The target is a bacterial mRNA interferase toxin of the RelE/StbE family, part of a type II toxin-antitoxin system. The site spans its N-terminal strand and the helices that follow, and the binder is an antibody Fv.

Target sequence: MYKVVYLEQVEADLKKLDKPVIRKILDRVEKYLAQDPKGIGKPLKGEFQGYWRYRWGDYRVIYKISEKEILIAVLRIAHRKSVYEQ

Starting design: VH: EVQLQQFGAELVKPGASVKISCKASGYILNFLRFDWVKQSHGKSLEWIGDIYSLVSLPVYNQKFKGKATLTVDKSSSTAYMELRSLTSEDTAIYYCARHYSGGLVHWGQGTSVTVSS VL: DIVMTQSPSSLSVSAGEKVTMSCKSSQSLFDKKDNEYLLAWYQQKPGQPPKLLISGASTRASGVPDRFTGSGSGTDFTLTISSVQAEDLAVYYCQNHNLDWITFGAGTKLELK

Here is the predicted structure of the unmutated complex.
Amino acid sequence: MYKVVYLEQVEADLKKLDKPVIRKILDRVEKYLAQDPKGIGKPLKGEFQGYWRYRWGDYRVIYKISEKEILIAVLRIAHRKSVYEQ
Amino acid sequence: EVQLQQFGAELVKPGASVKISCKASGYILNFLRFDWVKQSHGKSLEWIGDIYSLVSLPVYNQKFKGKATLTVDKSSSTAYMELRSLTSEDTAIYYCARHYSGGLVHWGQGTSVTVSS
Amino acid sequence: DIVMTQSPSSLSVSAGEKVTMSCKSSQSLFDKKDNEYLLAWYQQKPGQPPKLLISGASTRASGVPDRFTGSGSGTDFTLTISSVQAEDLAVYYCQNHNLDWITFGAGTKLELK
């Protein structure tokens, strides 16, 4: 099971979302993504190579996996239309 | 391993308030959610509420709205619960616990609050 | 509120016997989106905090012995201890583990004869 660390931008990302969405997304990250980050998400390609994406409804979680540290670094949590801005 | 540290006892007078702490330590310092649970002597467990530390987002059992206030200090990895307007019915052990994967996995040892009457 | 009803309130058995205890919810605990039951079981020994035994109605938590089995569906759930050991003396609680609303049963106390 992977440890989850949220990078600084994630707090700002979450504040743009409705409270129920925040609660559900964070629960899913811990319940599913942290358990099986390679099985639940998909690797990104091109300029985002090395990053992973987990999809829930209209929302996306962008993360990196450290196998050495058994850790997931979450970089973004946003609506699909805006998650790749920045 | 994640550990939740609570201090053992508070003796308080009716009508007063008490603030109890739950300090997280160990491998993961960025907890997503702390839950608080009340257990009166010889009785079952009651869920008070939870707080997501990342955004300081508390949610309460309706029974405890107005009674309990949940806060978190991310810099010290400490969650707090304040109980106000204490009565003898508030005498109980209060646990903090870490929510994980469909359950409350890590539990503090509990803080015993005794309201003298 | 989802009411969690446990039975019996206490059990007295001999070491090595099979024990079965019941937990019933006032509403279905099935989460259709995640295809799972929102039910957990806890063990609480005297002077200790509760310990998670079972999540998702049937999934043993890490380090929980194989003699502990959770089962059931809908509103009816069962915790079974296949061969009771002395260290299993405790109160067992079931829990509705809804993300936004958590309720516990009153517990089943397990004693040895």
């Amino acid at each position: 099971m992977y440890k989850v660390v949220y990078l600084e931008q994630v707090e700002a990302d979450l504040k743009k979302l409705d409270k129920p969405v925040i609660r559900k997304i964070l629960d899913r990250v811990e319940k599913y993504l942290a358990q099986d980050p390679k099985g639940i998400g998909k690797p990104l390609k091109g300029e985002f190579q090395g990053y992973w994406r987990y999809r829930w409804g209209d929302y996306r979680v962008i993360y990196k996996i450290s196998e050495k540290e058994i850790l997931i670094a979450v970089l973004r949590i946003a609506h699909r239309k805006s998650v790749y801005e920045q | 391993e994640v550990q939740l540290q609570q201090f053992g006892a508070e003796l308080v007078k009716p009508g007063a308030s008490v603030k109890i702490s739950c300090k997280a330590s160990g491998y993961i310092l960025n907890f997503l959610r702390f839950d608080w649970v009340k257990q009166s002597h010889g009785k079952s467990l009651e869920w008070i509420g939870d707080i997501y530390s990342l955004v300081s987002l508390p949610v309460y059992n309706q029974k405890f709205k107005g009674k309990a206030t949940l806060t978190v200090d991310k810099s010290s990895s400490t969650a707090y619960m304040e109980l106000r307007s204490l009565t003898s019915e508030d005498t109980a052990i209060y646990y903090c616990a870490r929510h994980y994967s469909g359950g409350l996995v890590h539990w503090g040892q509990g803080t015993s609050v005794t309201v003298s009457s | 509120d989802i009411v969690m009803t446990q039975s019996p309130s206490s059990l007295s058995v001999s070491a090595g016997e099979k024990v079965t205890m019941s937990c019933k919810s006032s509403q279905s605990l099935f989460d259709k989106k995640d295809n799972e039951y929102l039910l957990a079981w806890y063990q609480q020994k005297p002077g200790q905090p509760p310990k998670l035994l079972i999540s998702g109605a049937s999934t043993r938590a890490s380090g929980v012995p194989d003699r502990f089995t959770g089962s059931g569906s809908g509103t009816d759930f069962t915790l079974t201890i296949s061969s009771v050991q002395a260290e299993d003396l405790a109160v067992y609680y079931c829990q509705n583990h809804n993300l936004d609303w958590i309720t516990f049963g009153a517990g089943t106390k397990l004693e040895l004869k």

Antibody residues are marked HC (heavy chain) or LC (light chain), and unmarked residues are the target's. Numbering runs sequentially along each chain. Every structure and outcome here reflects a computational prediction of the interface, with nothing measured at the bench. Each mutant is built on and compared with the template, the best design so far.

What happens with leucine in place of HC Tyr100, which rests against Met1 from CDR-H3?

Result: The mutant scores above the starting design and becomes the template. Leucine lies against Glu30 instead, suggesting that a smaller side chain fits better beside this helix.

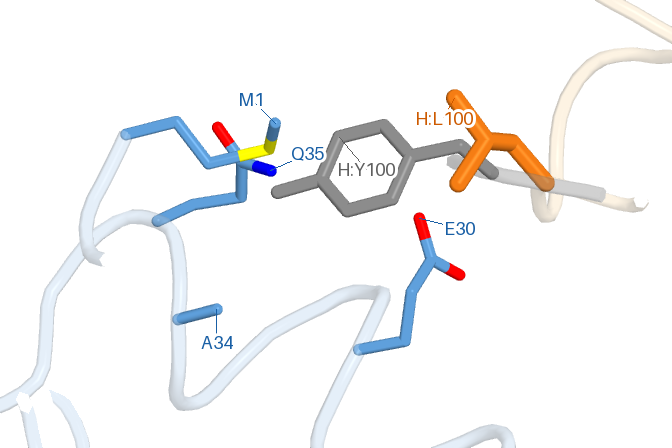
Leucine (orange) in place of HC Tyr100 (gray), with target Met1, Glu30, Ala34 and Gln35 in blue. Each close-up shows one of several predicted models, with close polar atoms joined by dashes; the text goes by what most predictions agree on, which may be fewer bonds.

HC Leu29 in CDR-H1 touches Lys3, Val4 and Val5, while LC Glu36 in CDR-L1 forms a salt bridge with Lys31. What if arginine and threonine, respectively, take their places?

Result: Predicted affinity is far lower. Arginine keeps only Val4, threonine hardly reaches Lys31, and HC Leu100 leaves Glu30. Lost packing, lost charge pairing or both could be responsible.

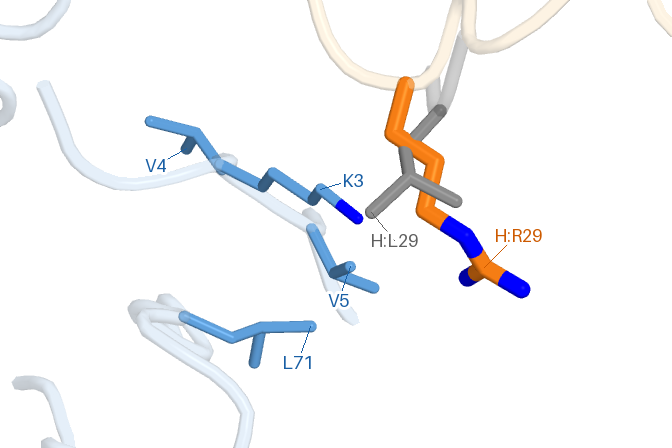
Arginine in place of HC Leu29, with Lys3, Val4 and Val5.

How about glutamate in place of HC Tyr27, which touches Lys3, plus phenylalanine in place of HC Val55, which meets Leu14 from CDR-H2?

Result: This pair scores far below the template. Glutamate finds no lasting partner, and phenylalanine reaches Glu11, Leu14 and Leu26. LC Lys33 gains Trp56, but HC Leu54 loses Leu14. The new ring may crowd its neighbour, though either mutation could carry the cost.

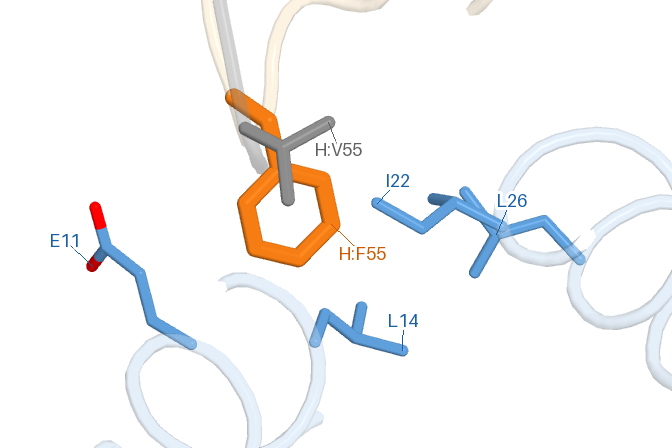
Phenylalanine in place of HC Val55, with Glu11, Leu14, Ile22 and Leu26.

HC Asn30 lies against Tyr6 and hydrogen-bonds to its backbone. What does methionine do in its place?

Result: It is predicted to diminish binding. Methionine only grazes Tyr6, probably giving up the hydrogen bond with nothing in return.

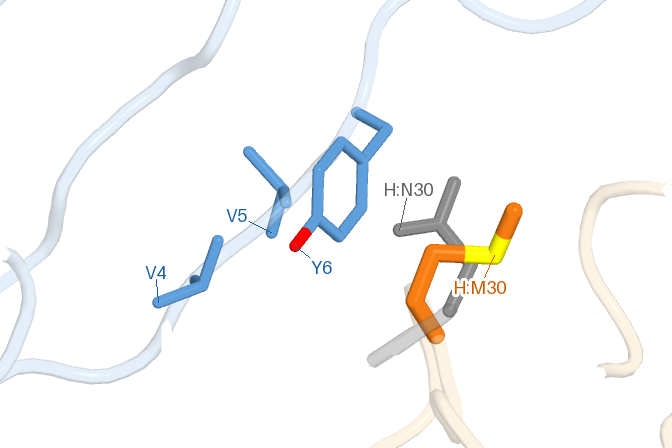
Methionine in place of HC Asn30, with Val4, Val5 and Tyr6.

Neither HC Ile28 nor LC Lys33 touches the target consistently. What follows from proline in place of the first and glutamate in place of the second?

Result: Predicted affinity is higher, and both mutations enter the template. Glutamate forms salt bridges with Lys24 and Arg28 and a hydrogen bond to Trp56, while proline has no stable contact. Reversing the charge beside a basic patch is a plausible cause, although proline may help shape its loop.

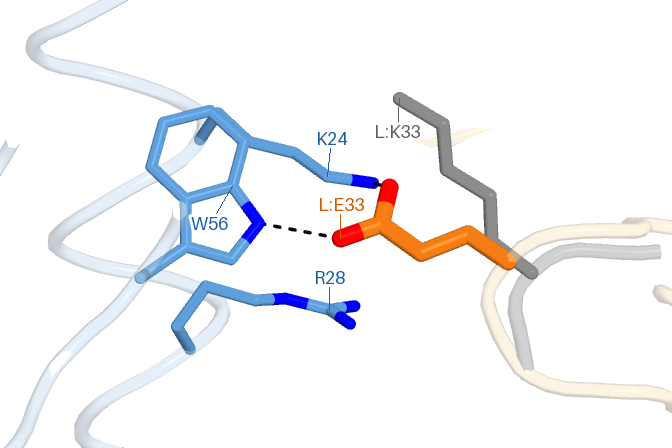
Glutamate in place of LC Lys33, with Lys24, Arg28 and Trp56.

HC Leu29 now lacks a regular partner, and HC Phe31 touches Val5 and Tyr6. What about phenylalanine in place of the leucine and alanine in place of HC Phe31?

Result: The pair is predicted to boost binding and is carried forward. HC Phe29 makes no lasting contact, while alanine sits against Val4 and Tyr6. The HC Gly26 backbone gains a hydrogen bond to Lys3, HC Pro28 reaches Val4, and HC Leu54 reaches Glu11. Together, the mutations seem to reseat CDR-H1 along the strand.

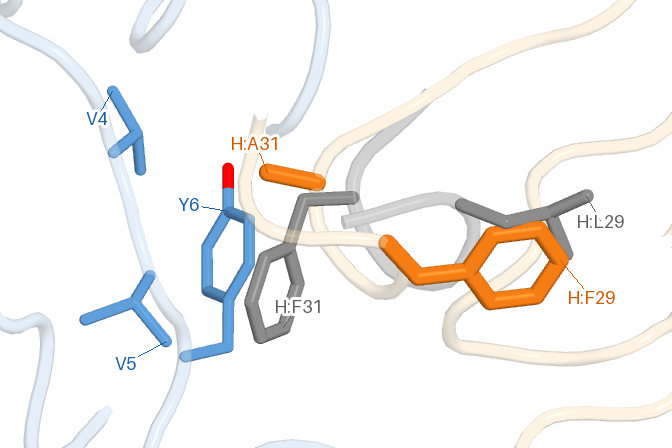
Alanine in place of HC Phe31 and phenylalanine in place of HC Leu29, with Val4, Val5 and Tyr6.

What comes of threonine in place of HC Asn30, still bonded to the Tyr6 backbone, with isoleucine in place of HC Leu54, which touches Tyr6, Glu11 and Leu14?

Result: The mutant scores about level with the template, which stays. Threonine only brushes Tyr6 and the HC Gly26 bond disappears, but isoleucine adds Val10 and Leu26. Extra packing may offset the lost hydrogen bonds.

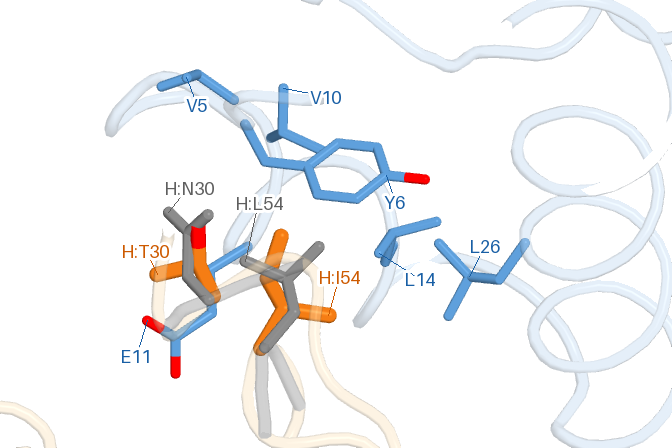
Isoleucine in place of HC Leu54 and threonine in place of HC Asn30, with Tyr6, Val10, Glu11, Leu14 and Leu26.

HC Ala31 touches Val4 and Tyr6, and HC Val59 touches Arg23. How do serine and tryptophan fare in their respective places?

Result: Predicted affinity is about the same, and neither is kept. Both preserve those contacts, serine bonds to the Val4 backbone, and HC Leu57 gains Ile22. However, HC Gly26 loses its bond and HC Pro28 leaves Lys3 and Val4, so gains and losses may cancel.

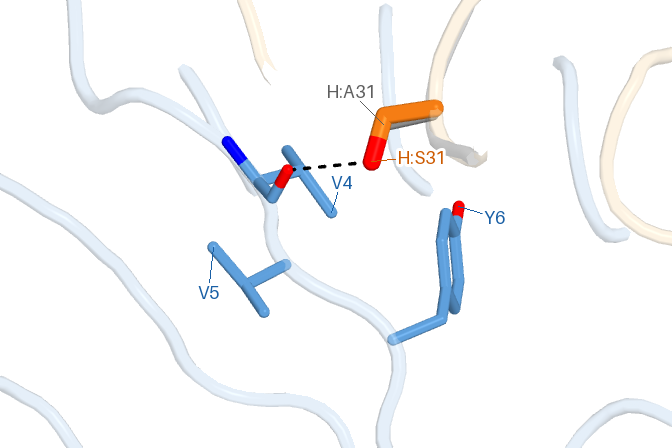
Serine in place of HC Ala31, with Val4, Val5 and Tyr6.

HC Leu100 rests against the acidic Glu30. What does lysine do in its place?

Result: Predicted binding hardly moves, so leucine stays. Lysine touches Glu30 without forming a salt bridge, perhaps serving mainly as another hydrocarbon chain.

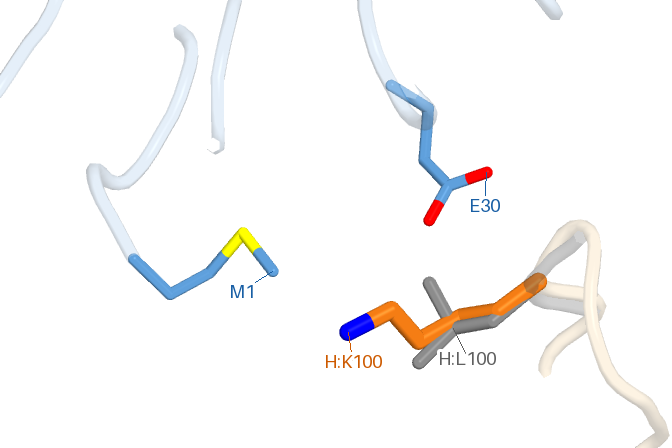
Lysine in place of HC Leu100, with Met1 and Glu30.

HC Asp50 in CDR-H2 and LC Asp100 in CDR-L3 both form salt bridges with Arg23. What if glutamate takes the place of the first and tyrosine the second?

Result: The mutant scores below the template. Glutamate keeps its bridge, whereas tyrosine merely lies against Arg23. The missing charge is a likely cost, though the longer acid could also contribute.

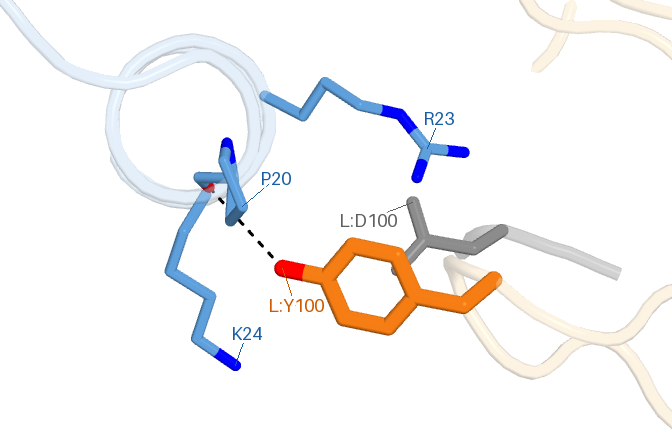
Tyrosine in place of LC Asp100, with Pro20, Arg23 and Lys24.

HC Leu57 touches Lys19. LC Leu99 touches Arg23, Lys24 and Asp27, and its backbone bonds to Arg23. What about valine and isoleucine in their respective places?

Result: Predicted affinity is essentially unchanged, and the template stands. Of these contacts, only the packing against Arg23 goes, so similar aliphatic side chains appear to serve equally well.

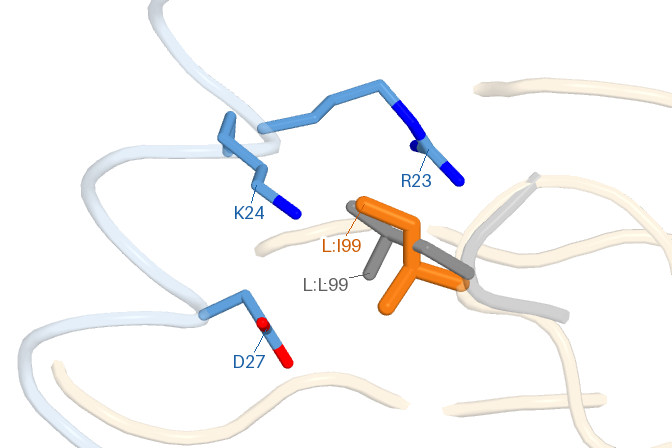
Isoleucine in place of LC Leu99, with Arg23, Lys24 and Asp27.

HC Pro28 now lies along Lys3, Val4 and Val5, while HC Ser101 touches Lys31 and bonds through its backbone to Glu30. What happens with arginine in place of the proline and phenylalanine in place of the serine?

Result: The pair is predicted to diminish binding sharply. Arginine has no settled contact, and phenylalanine turns to Met1 and Gln35. HC Gly26 loses its bond, HC Ala31 loses Val4, and HC Leu54 loses Glu11. Either bulky residue might displace a closely fitted loop.

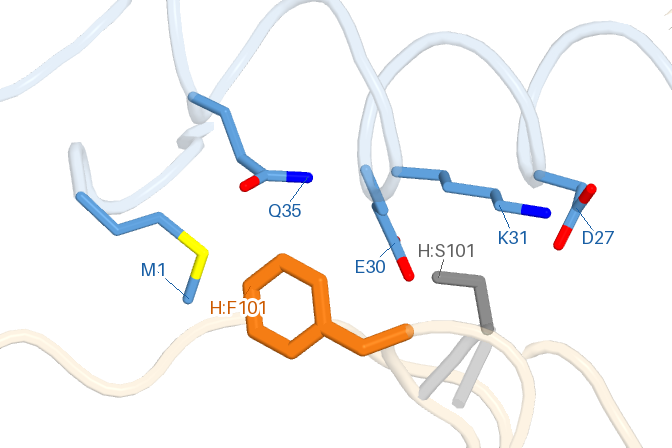
Phenylalanine in place of HC Ser101, with Met1, Glu30, Lys31 and Gln35.

What is the effect of tryptophan in place of HC Tyr52, which leans on Arg23 and Leu26?

Result: The two score about alike, and tyrosine remains. Tryptophan meets the same residues, suggesting that either ring covers this surface.

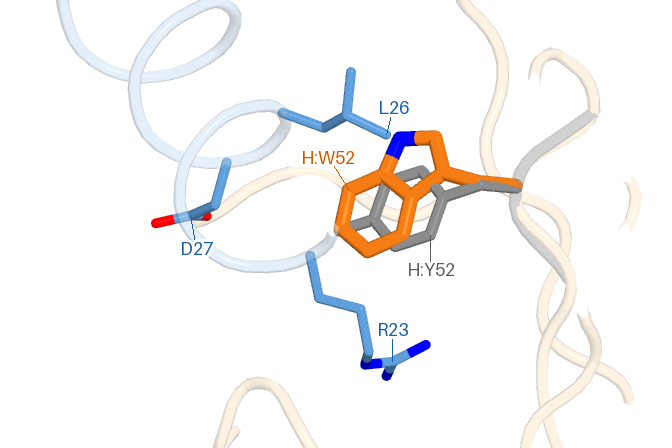
Tryptophan in place of HC Tyr52, with Arg23, Leu26 and Asp27.

And tyrosine in place of HC Asp50, a salt-bridge partner of Arg23?

Result: Predicted affinity is lower. Tyrosine touches and hydrogen-bonds to Arg23, but the salt bridge is gone. New contacts arise elsewhere with Glu11, Ile22 and Glu30, and like charges separate, including HC Arg33 and target Arg23. These gains apparently cannot replace the charge pair.

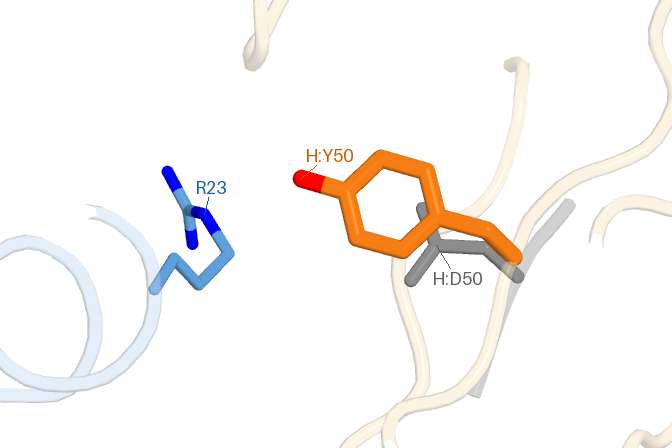
Tyrosine in place of HC Asp50, with Arg23.

How does isoleucine in place of LC Leu99, beside Arg23, Lys24 and Asp27, fare on its own?

Result: It scores roughly even with the template and is not adopted. Packing against Arg23 again disappears while the backbone bond survives, implying that this packing matters little.

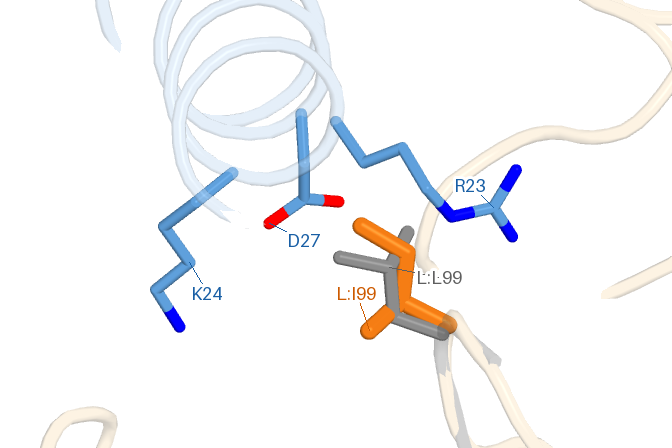
Isoleucine in place of LC Leu99 as a single mutation, with Arg23, Lys24 and Asp27.

The best design overall carries HC Pro28, HC Phe29, HC Ala31, HC Leu100 and LC Glu33. It scores far above the start, and its interface is predicted with confidence.

Final design: VH: EVQLQQFGAELVKPGASVKISCKASGYPFNALRFDWVKQSHGKSLEWIGDIYSLVSLPVYNQKFKGKATLTVDKSSSTAYMELRSLTSEDTAIYYCARHLSGGLVHWGQGTSVTVSS VL: DIVMTQSPSSLSVSAGEKVTMSCKSSQSLFDKEDNEYLLAWYQQKPGQPPKLLISGASTRASGVPDRFTGSGSGTDFTLTISSVQAEDLAVYYCQNHNLDWITFGAGTKLELK

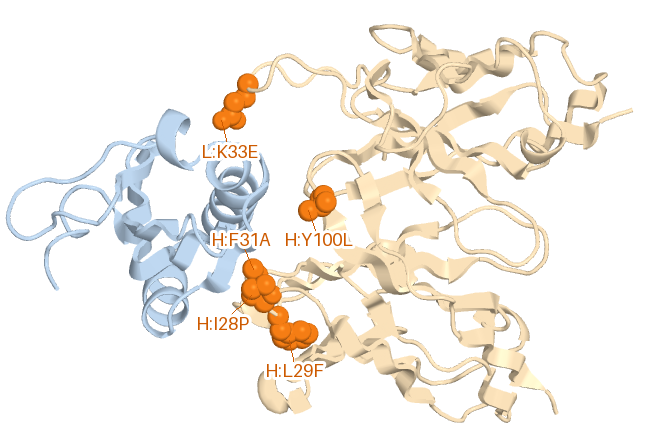
The final complex, with the target pale blue, the binder pale orange and the mutated side chains as orange spheres.

What does this target want from a binder? The predictions favor acids facing its basic helix: HC Asp50 and LC Asp100 at Arg23, and LC Glu33, LC Asp34 and LC Glu36 around Lys24, Arg28 and Lys31. Along the strand, they favor a closely fitted CDR-H1, with HC Tyr27, HC Pro28, a hydrogen-bonding HC Asn30 and a small residue at HC position 31. Aliphatic side chains suit HC positions 54 and 55 near Leu14, tyrosine or tryptophan suits HC position 52, and leucine or lysine suits HC position 100.

The predictions argue against trading the acids around Arg23 for tyrosine and against methionine at HC position 30. Arginine at HC position 28 or 29, phenylalanine at HC position 55 or 101, and the loss of HC Tyr27 or LC Glu36 also look unfavorable, though each appears only alongside another mutation.